Scientist: The surface in question is a mostly helical face of a carrier domain-containing protein from Streptomyces, where hydrophobic side chains lie among charged and polar ones. The binder is an antibody Fv.

The target sequence: MQKNAGAEATTLPWLQTTVREVLQLAESEEVAARTLRELAATSLQTVGVQYRILRESAVQVEMSELIGDTTVAELAALIDGRRQSAA

The starting binder: VH: QVQLQQSGPRLVRPSQTLSLTCAISGDSISSSSEAWSWIRQSPSRGLEWLGRTFYDNKWFNDYAVSVKSRITVNPDTSRNQFTLQLNSVTPEDTALYYCARETDAFFAFFPLYFDYWGQGTLVTVSS VL: QSALTQPASVSGSPGQSITISCTGTSSDIGSYNFVNWYQQHPDKAPKVLLYEVSKRPSGVSSRFSGSKSGNTASLTISGLQAEDQADYHCSSFDLKTGTVFGGGTKLTVL

Backbone model:
């Protein structure tokens, strides 16, 4: 879980941690520039990421957005955009 | 071998709280990767998942939308059991209530399937 | 009303094969491979037969098989036996509502 240091929630650091946890990757694994497919996520792990995003951010992302060519960094930007629109 | 043993009252008055307990043997309620659920069954609605509790560095809950405003599922690690509380019951809450273990082997956030079930408790909500 | 639609009843003779359907939506069966099947005999708790559409837990007969296409999952029981007479429930996952069940199918073995 990300610590809030300045009251600004940033999705990318949180999402990177989440992806590493769900996919059982090392804490040092570079994920931001990679897609879940490139990181070898299983279907179950991909749904796990989807579920965590909804639970932690209240943003629903679609499976097609997770299994496509979207990198973790791009996914974080998409989440941030939707959080701002929903506010 | 895992066993789930249910207990609790079988008759509850409308507007009161339905409370049931599920005691676990052969497994730990705080075991990572598993979730602990309540499911009910009635002739009119069939099986209906109500909610769950699970441990992943802290305790989490997920609840069905239909009961989210009235339900609480609590772990009790000292007794290795978990409880269902359903507030403000009506006769439509009359059902056979089951507790069950959810086998999400890795990230207790996936409703994979229910491999062990309690014996069932028929709860009647009536005046 | 159950989230997933199953036929209320099906019947077959010993030795035959039967199929039970389970129809959902694009938000559950159409999006996820978390389709499970449970067998329930009278006065007993449900017992899992299949998970993740077609996977069998240890101890479940290979006579039980599963598949899905689009928004519909199917349980097939081959070599039907008298003890297969029971209720059969499908379940799936919906991200917004959690686990969802079908209404159940009563199988009669004639």

How should I read the comparisons?

Colleague: Every structure and binding effect here comes from computation rather than experiment. Numbering runs sequentially along each chain, with binder residues marked VH or VL and unmarked residues belonging to the target. Each candidate is built on the current lead and compared with it. We begin with the starting design, which has no reliably predicted placement on the target.

Scientist: What happens with VH N57K + A105L + F110V?

Colleague: Predicted affinity increases, and this becomes the current lead. VH K57 in CDR-H2 forms a salt bridge with target E21. In CDR-H3, VH V110 rests against the hydrophobic L44 and V47, while VH L105 has no consistent partner. Charge pairing and nonpolar packing may both help, but no single swap can take the credit.

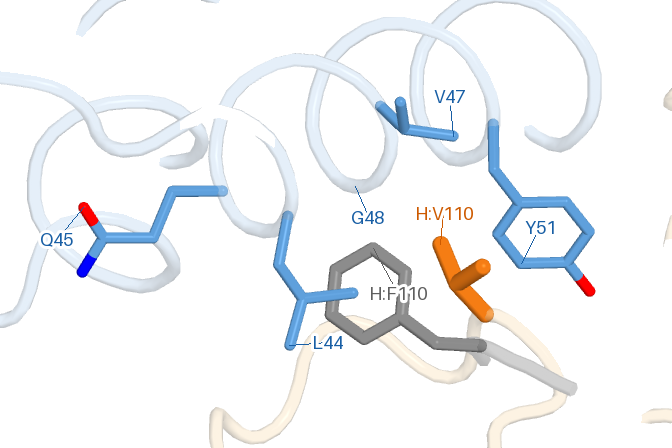
VH F110V near target L44, V47 and Y51, with the old side chain gray, the new one orange and target residues blue. Each close-up shows one of several predicted models, with close polar atoms joined by dashes; the text follows the consensus of the predictions, so the two can differ.

Scientist: And VH D104I + VL F34L?

Colleague: The modelled interface improves, so both swaps carry forward. VH position 104 in CDR-H3 makes no lasting contact before or after. In CDR-L1, VL L34 keeps the phenylalanine's contact with L44 but gives up V47. Elsewhere, VH D62 replaces VH D56 as the salt-bridge partner of R55, and VH F107 meets E21. VH F54 leaves Y51, VH F60 loosens from R55, and VH R52 comes near the like-charged R55. This mixed rearrangement doesn't single out a cause.

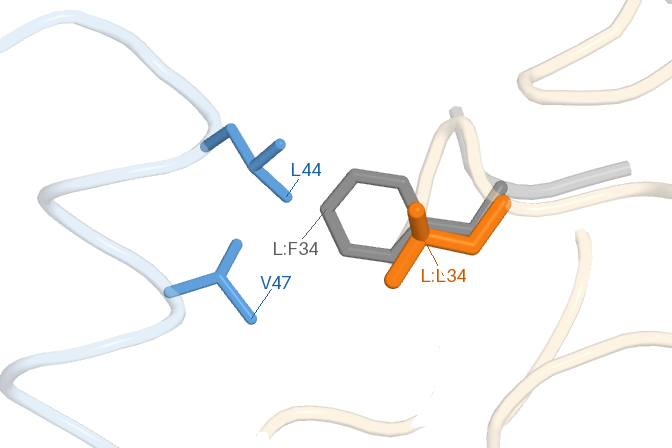
VL F34L beside target L44 and V47.

Scientist: How does VH F54L + VH P111T + VL Y32F fare?

Colleague: It is predicted to destabilize the complex greatly. The binder sits differently, and VH positions 54 and 111 lose their respective contacts with R55 and Y51. VL Y32 lies against V47 and hydrogen-bonds to Q50, whereas phenylalanine, lacking the hydroxyl, ends up by G48, Y51 and R52. Any of these swaps could be responsible, and none is kept.

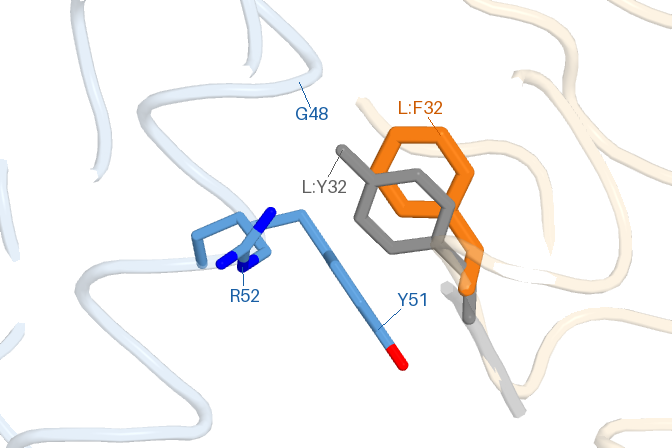
VL Y32F with target G48, Y51 and R52, the old binder laid onto the new pose.

Scientist: What about VH A108Y + F109W, in CDR-H3?

Colleague: Predicted affinity decreases sharply. VH A108 nestles against V22 and G48, while tyrosine trades G48 for L44. Tryptophan extends the R52 contact of VH F109 to Y51 and R55. Meanwhile VH L105 loses L44, which it touches in the current lead, and VH P111 loses Y51. The bigger rings seem to displace their neighbours.

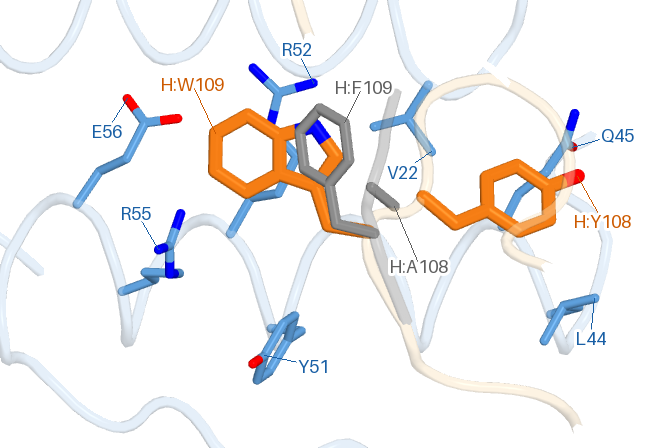
VH A108Y + F109W among target V22, L44, Y51, R52 and R55.

Scientist: What does VH L105G do?

Colleague: The modelled interface deteriorates badly. Glycine has no side chain to replace the leucine's packing on L44, the binder shifts, and VL L34 comes away from L44 too. This suggests that VH L105 helps hold both chains around that hydrophobic residue.

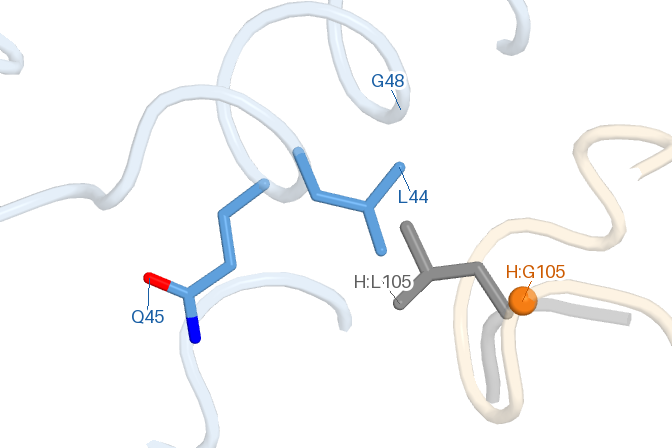
VH L105G near target L44, Q45 and G48.

Scientist: And VH F60W, in CDR-H2?

Colleague: Predicted affinity decreases. The phenylalanine only grazes R55, and tryptophan finds no stable contact. VH F109 also loses target R52, and VH P111 loses Y51, so extra bulk at this edge may disturb CDR-H3.

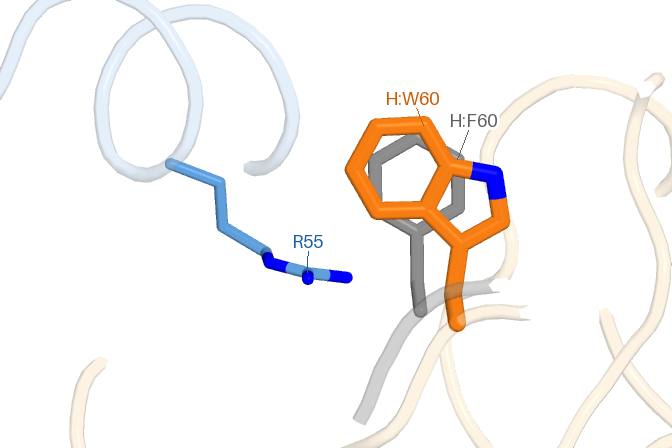
VH F60W with target R55.

Scientist: What comes of VH V110G?

Colleague: That swap is predicted to destabilize the complex severely. Valine covers V47 and Y51, but glycine holds neither, and the binder adopts another orientation. Lost hydrophobic packing and a more flexible loop are both plausible reasons.

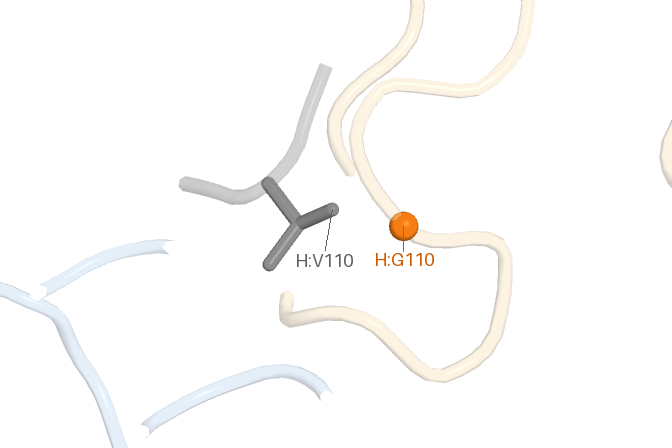
VH V110G, with the old binder laid onto the new pose and no target residue close enough to draw.

Scientist: How about VH F60N?

Colleague: Predicted affinity increases, making this candidate the current lead. Asparagine only brushes R55, just as phenylalanine does, so the contacts don't explain the gain. A smaller, polar side chain may simply suit the edge of the interface beside a charged residue.

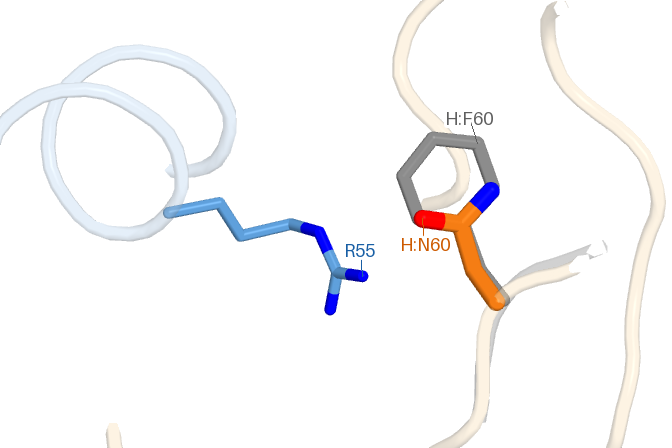
VH F60N with target R55.

Scientist: What happens with VH N60F + V110I?

Colleague: The modelled interface deteriorates markedly, and the current lead stands. The restored phenylalanine lacks the asparagine's faint contact with R55. Isoleucine retains V47 and Y51 and also reaches G48. Undoing the previous swap probably accounts for part of the loss, and the extra carbon may crowd the target helix.

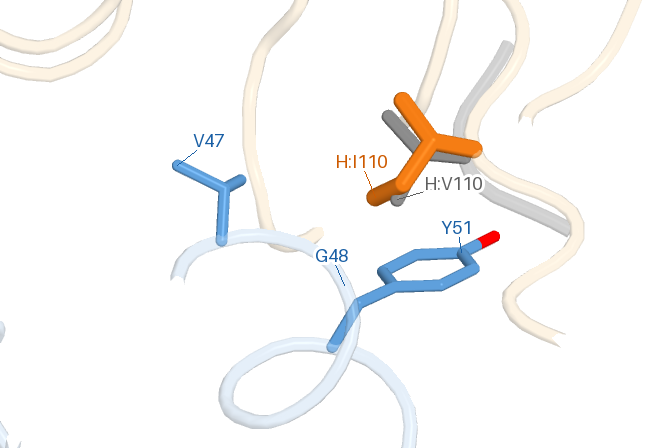
VH V110I beside target V47, G48 and Y51.

Scientist: And VH N60Y + A108E?

Colleague: There is a large decrease in predicted affinity. Where asparagine skims R55, VH Y60 lies against R55 and E56 and hydrogen-bonds to E56. VH E108 keeps G48 but exchanges V22 for L44 and Q45, hydrogen-bonding to the Q45 backbone. The R55 salt bridge passes from VH D62 to VH D56, and Y51 loses VH V110 while gaining VH D62 and VH F109. Placing a charge in a largely nonpolar spot may cost more than the new bonds repay, though the swaps aren't separated.

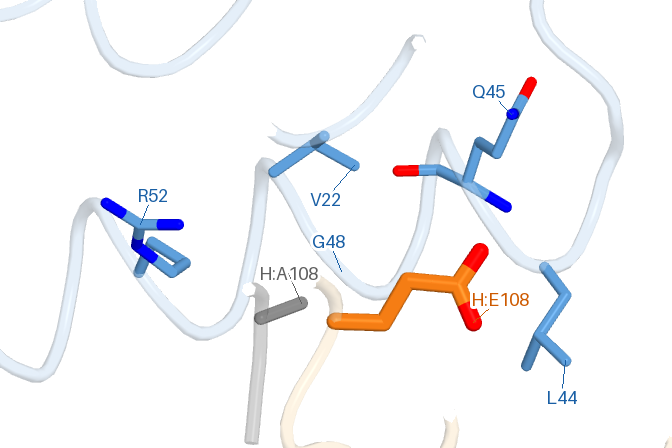
VH A108E among target V22, L44, Q45, G48 and R52.

Scientist: How does VH L105V + F109V + V110F turn out?

Colleague: It is predicted to destabilize the complex. VH V105 still touches L44, VH position 109 moves from target R52 to Y51, and VH F110 adds L44 and G48 to the valine's contacts. VL L34 loses L44, perhaps displaced by the new ring. Touching more of the target need not mean fitting it better.

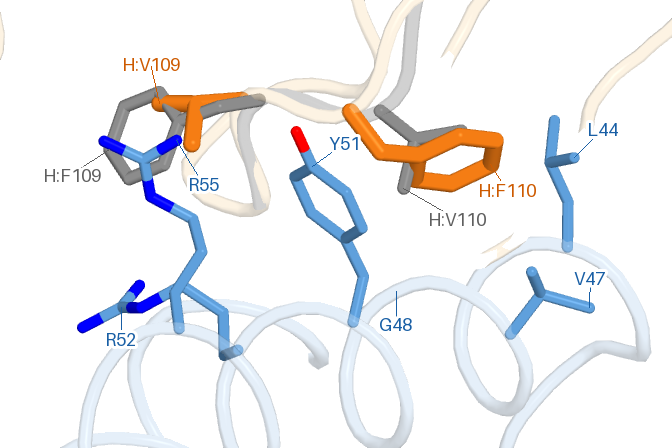
VH V110F + F109V with target L44, V47, G48, Y51 and R52.

Scientist: What about VL L95Y, in CDR-L3?

Colleague: Predicted affinity decreases steeply. Leucine fits among Q50, Y51, L54 and Q60, whereas tyrosine ends up against V22 with the binder docked differently. The original site probably cannot accommodate a long, rigid ring.

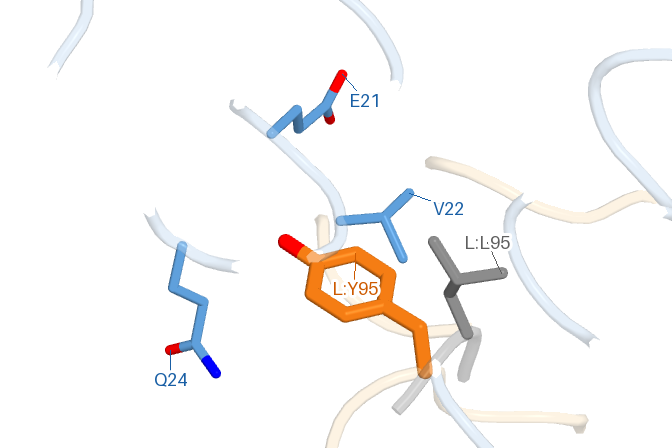
VL L95Y with target E21, V22 and Q24, the old binder laid onto the new pose.

Scientist: And VH L105A + VL L34F?

Colleague: Together they are predicted to destabilize the complex substantially. Both swaps restore starting residues. Each position still touches L44, and the phenylalanine regains V47, so the contacts offer no clear explanation. Alanine may cover L44 less fully than leucine, which would fit the glycine result, but VL F34 could contribute too.

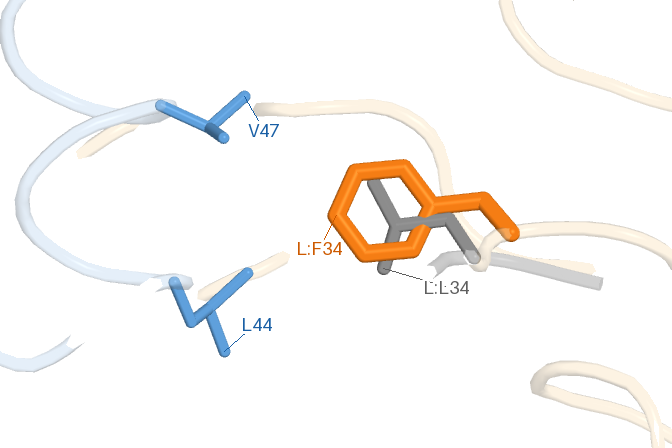
VL L34F beside target L44 and V47.

Scientist: What does VH A108V do?

Colleague: The modelled interface deteriorates. Valine preserves the alanine's contacts with V22 and G48, but E21 loses both its salt bridge to VH K57 and its packing with VH F107. A glycine in a helix lets a partner approach closely, and even modest branching opposite G48 may push the loop outward.

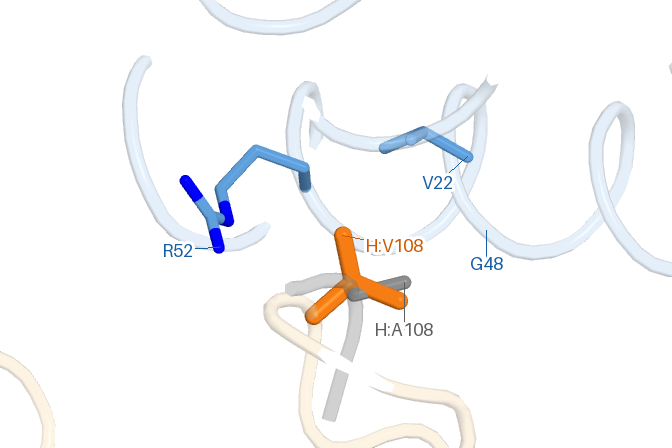
VH A108V near target V22, G48 and R52.

Scientist: How about VL E52V, in CDR-L2?

Colleague: Predicted affinity decreases. The glutamate makes only glancing contact with L44, and valine makes none that persists, despite being hydrophobic. So small a contact change leaves the loss unexplained.

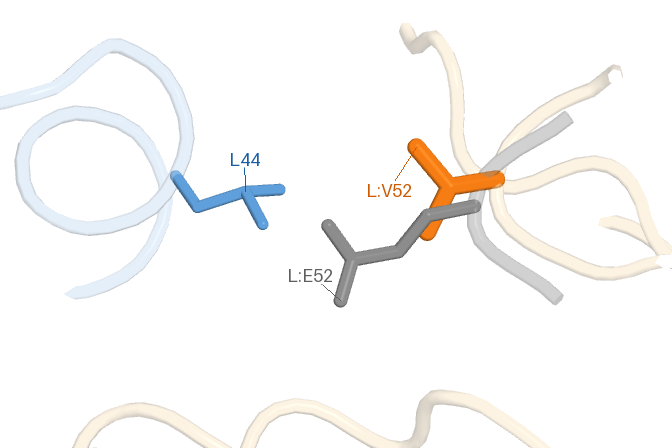
VL E52V with target L44.

Scientist: What comes of VH A108L + V110I?

Colleague: The pair is predicted to destabilize the complex. VH L108 leaves V22 and G48 for L44 and Q45, while VH I110 keeps V47 and Y51. VH F107 loses E21, and VH K57 approaches the like-charged target R52. VH D56 takes over the R55 salt bridge from VH D62, which hydrogen-bonds to Y51 instead. This fits limited room at VH position 108, although the isoleucine may share the blame.

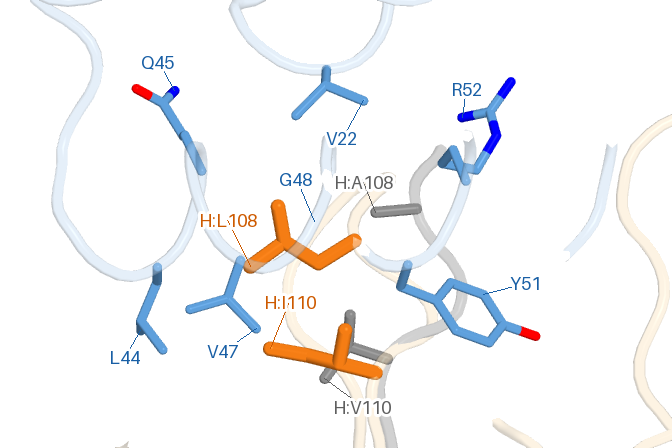
VH A108L + V110I among target V22, L44, Q45, V47, G48 and Y51.

Scientist: And VH F107L + P111A?

Colleague: The modelled interface deteriorates. Leucine maintains the packing on E21 and the backbone hydrogen bond to target R52, but alanine loses the proline's contact with Y51. That loss, along with a less rigid loop, is a plausible cause, though neither swap appears alone.

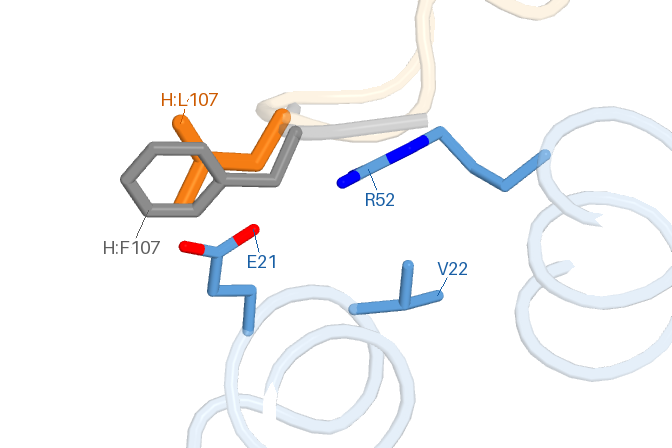
VH F107L near target E21, V22 and R52.

Scientist: Which candidate is best overall?

Colleague: The one carrying VH N57K + F60N + D104I + A105L + F110V and VL F34L. Its modelled interface is confidently placed and improves greatly on the start.

Its sequence: VH: QVQLQQSGPRLVRPSQTLSLTCAISGDSISSSSEAWSWIRQSPSRGLEWLGRTFYDKKWNNDYAVSVKSRITVNPDTSRNQFTLQLNSVTPEDTALYYCARETILFFAFVPLYFDYWGQGTLVTVSS VL: QSALTQPASVSGSPGQSITISCTGTSSDIGSYNLVNWYQQHPDKAPKVLLYEVSKRPSGVSSRFSGSKSGNTASLTISGLQAEDQADYHCSSFDLKTGTVFGGGTKLTVL

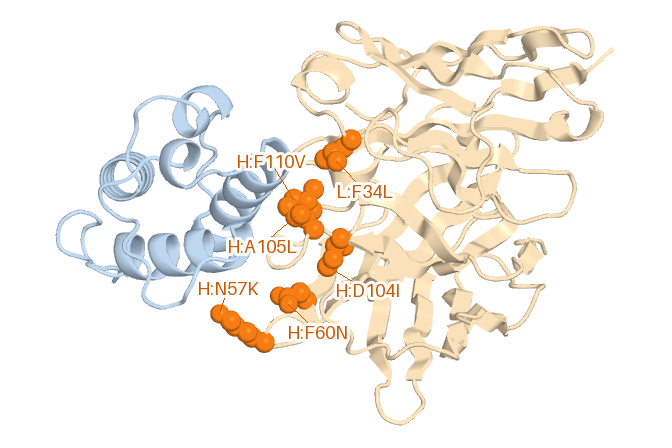
The whole final complex, with the target pale blue, the binder pale orange and side chains that differ from the start as orange spheres.

Scientist: So what does this target want from a binder?

Colleague: The predictions favor closely fitted hydrophobic cover along the helix bearing L44, V47, G48 and Y51. Leucines at VH 105, VH 112 and VL 34 surround L44. VH 108 does best as a small alanine facing V22 and G48, and VH 110 as a valine on V47 and Y51. VH P111 and VL F93 also meet Y51, as does VL L95, where leucine is strongly preferred to tyrosine.

Around that core, the favored design pairs VH K57 with E21 and the framework residue VH D62 with R55. VL Y32 hydrogen-bonds to Q50 and VH R52 to Y51, while the rings of VH F54, F107 and F109 lie against charged target side chains. At VH 60, asparagine fares better than the aromatics tried.

The predictions argue against glycine at VH 105 or 110, enlarging VH 108, and valine at VL 52. Larger residues at VH 110 also fare poorly, though they appear only alongside other swaps. Added bulk deserves caution on this surface, since new modelled contacts often come at the expense of existing ones.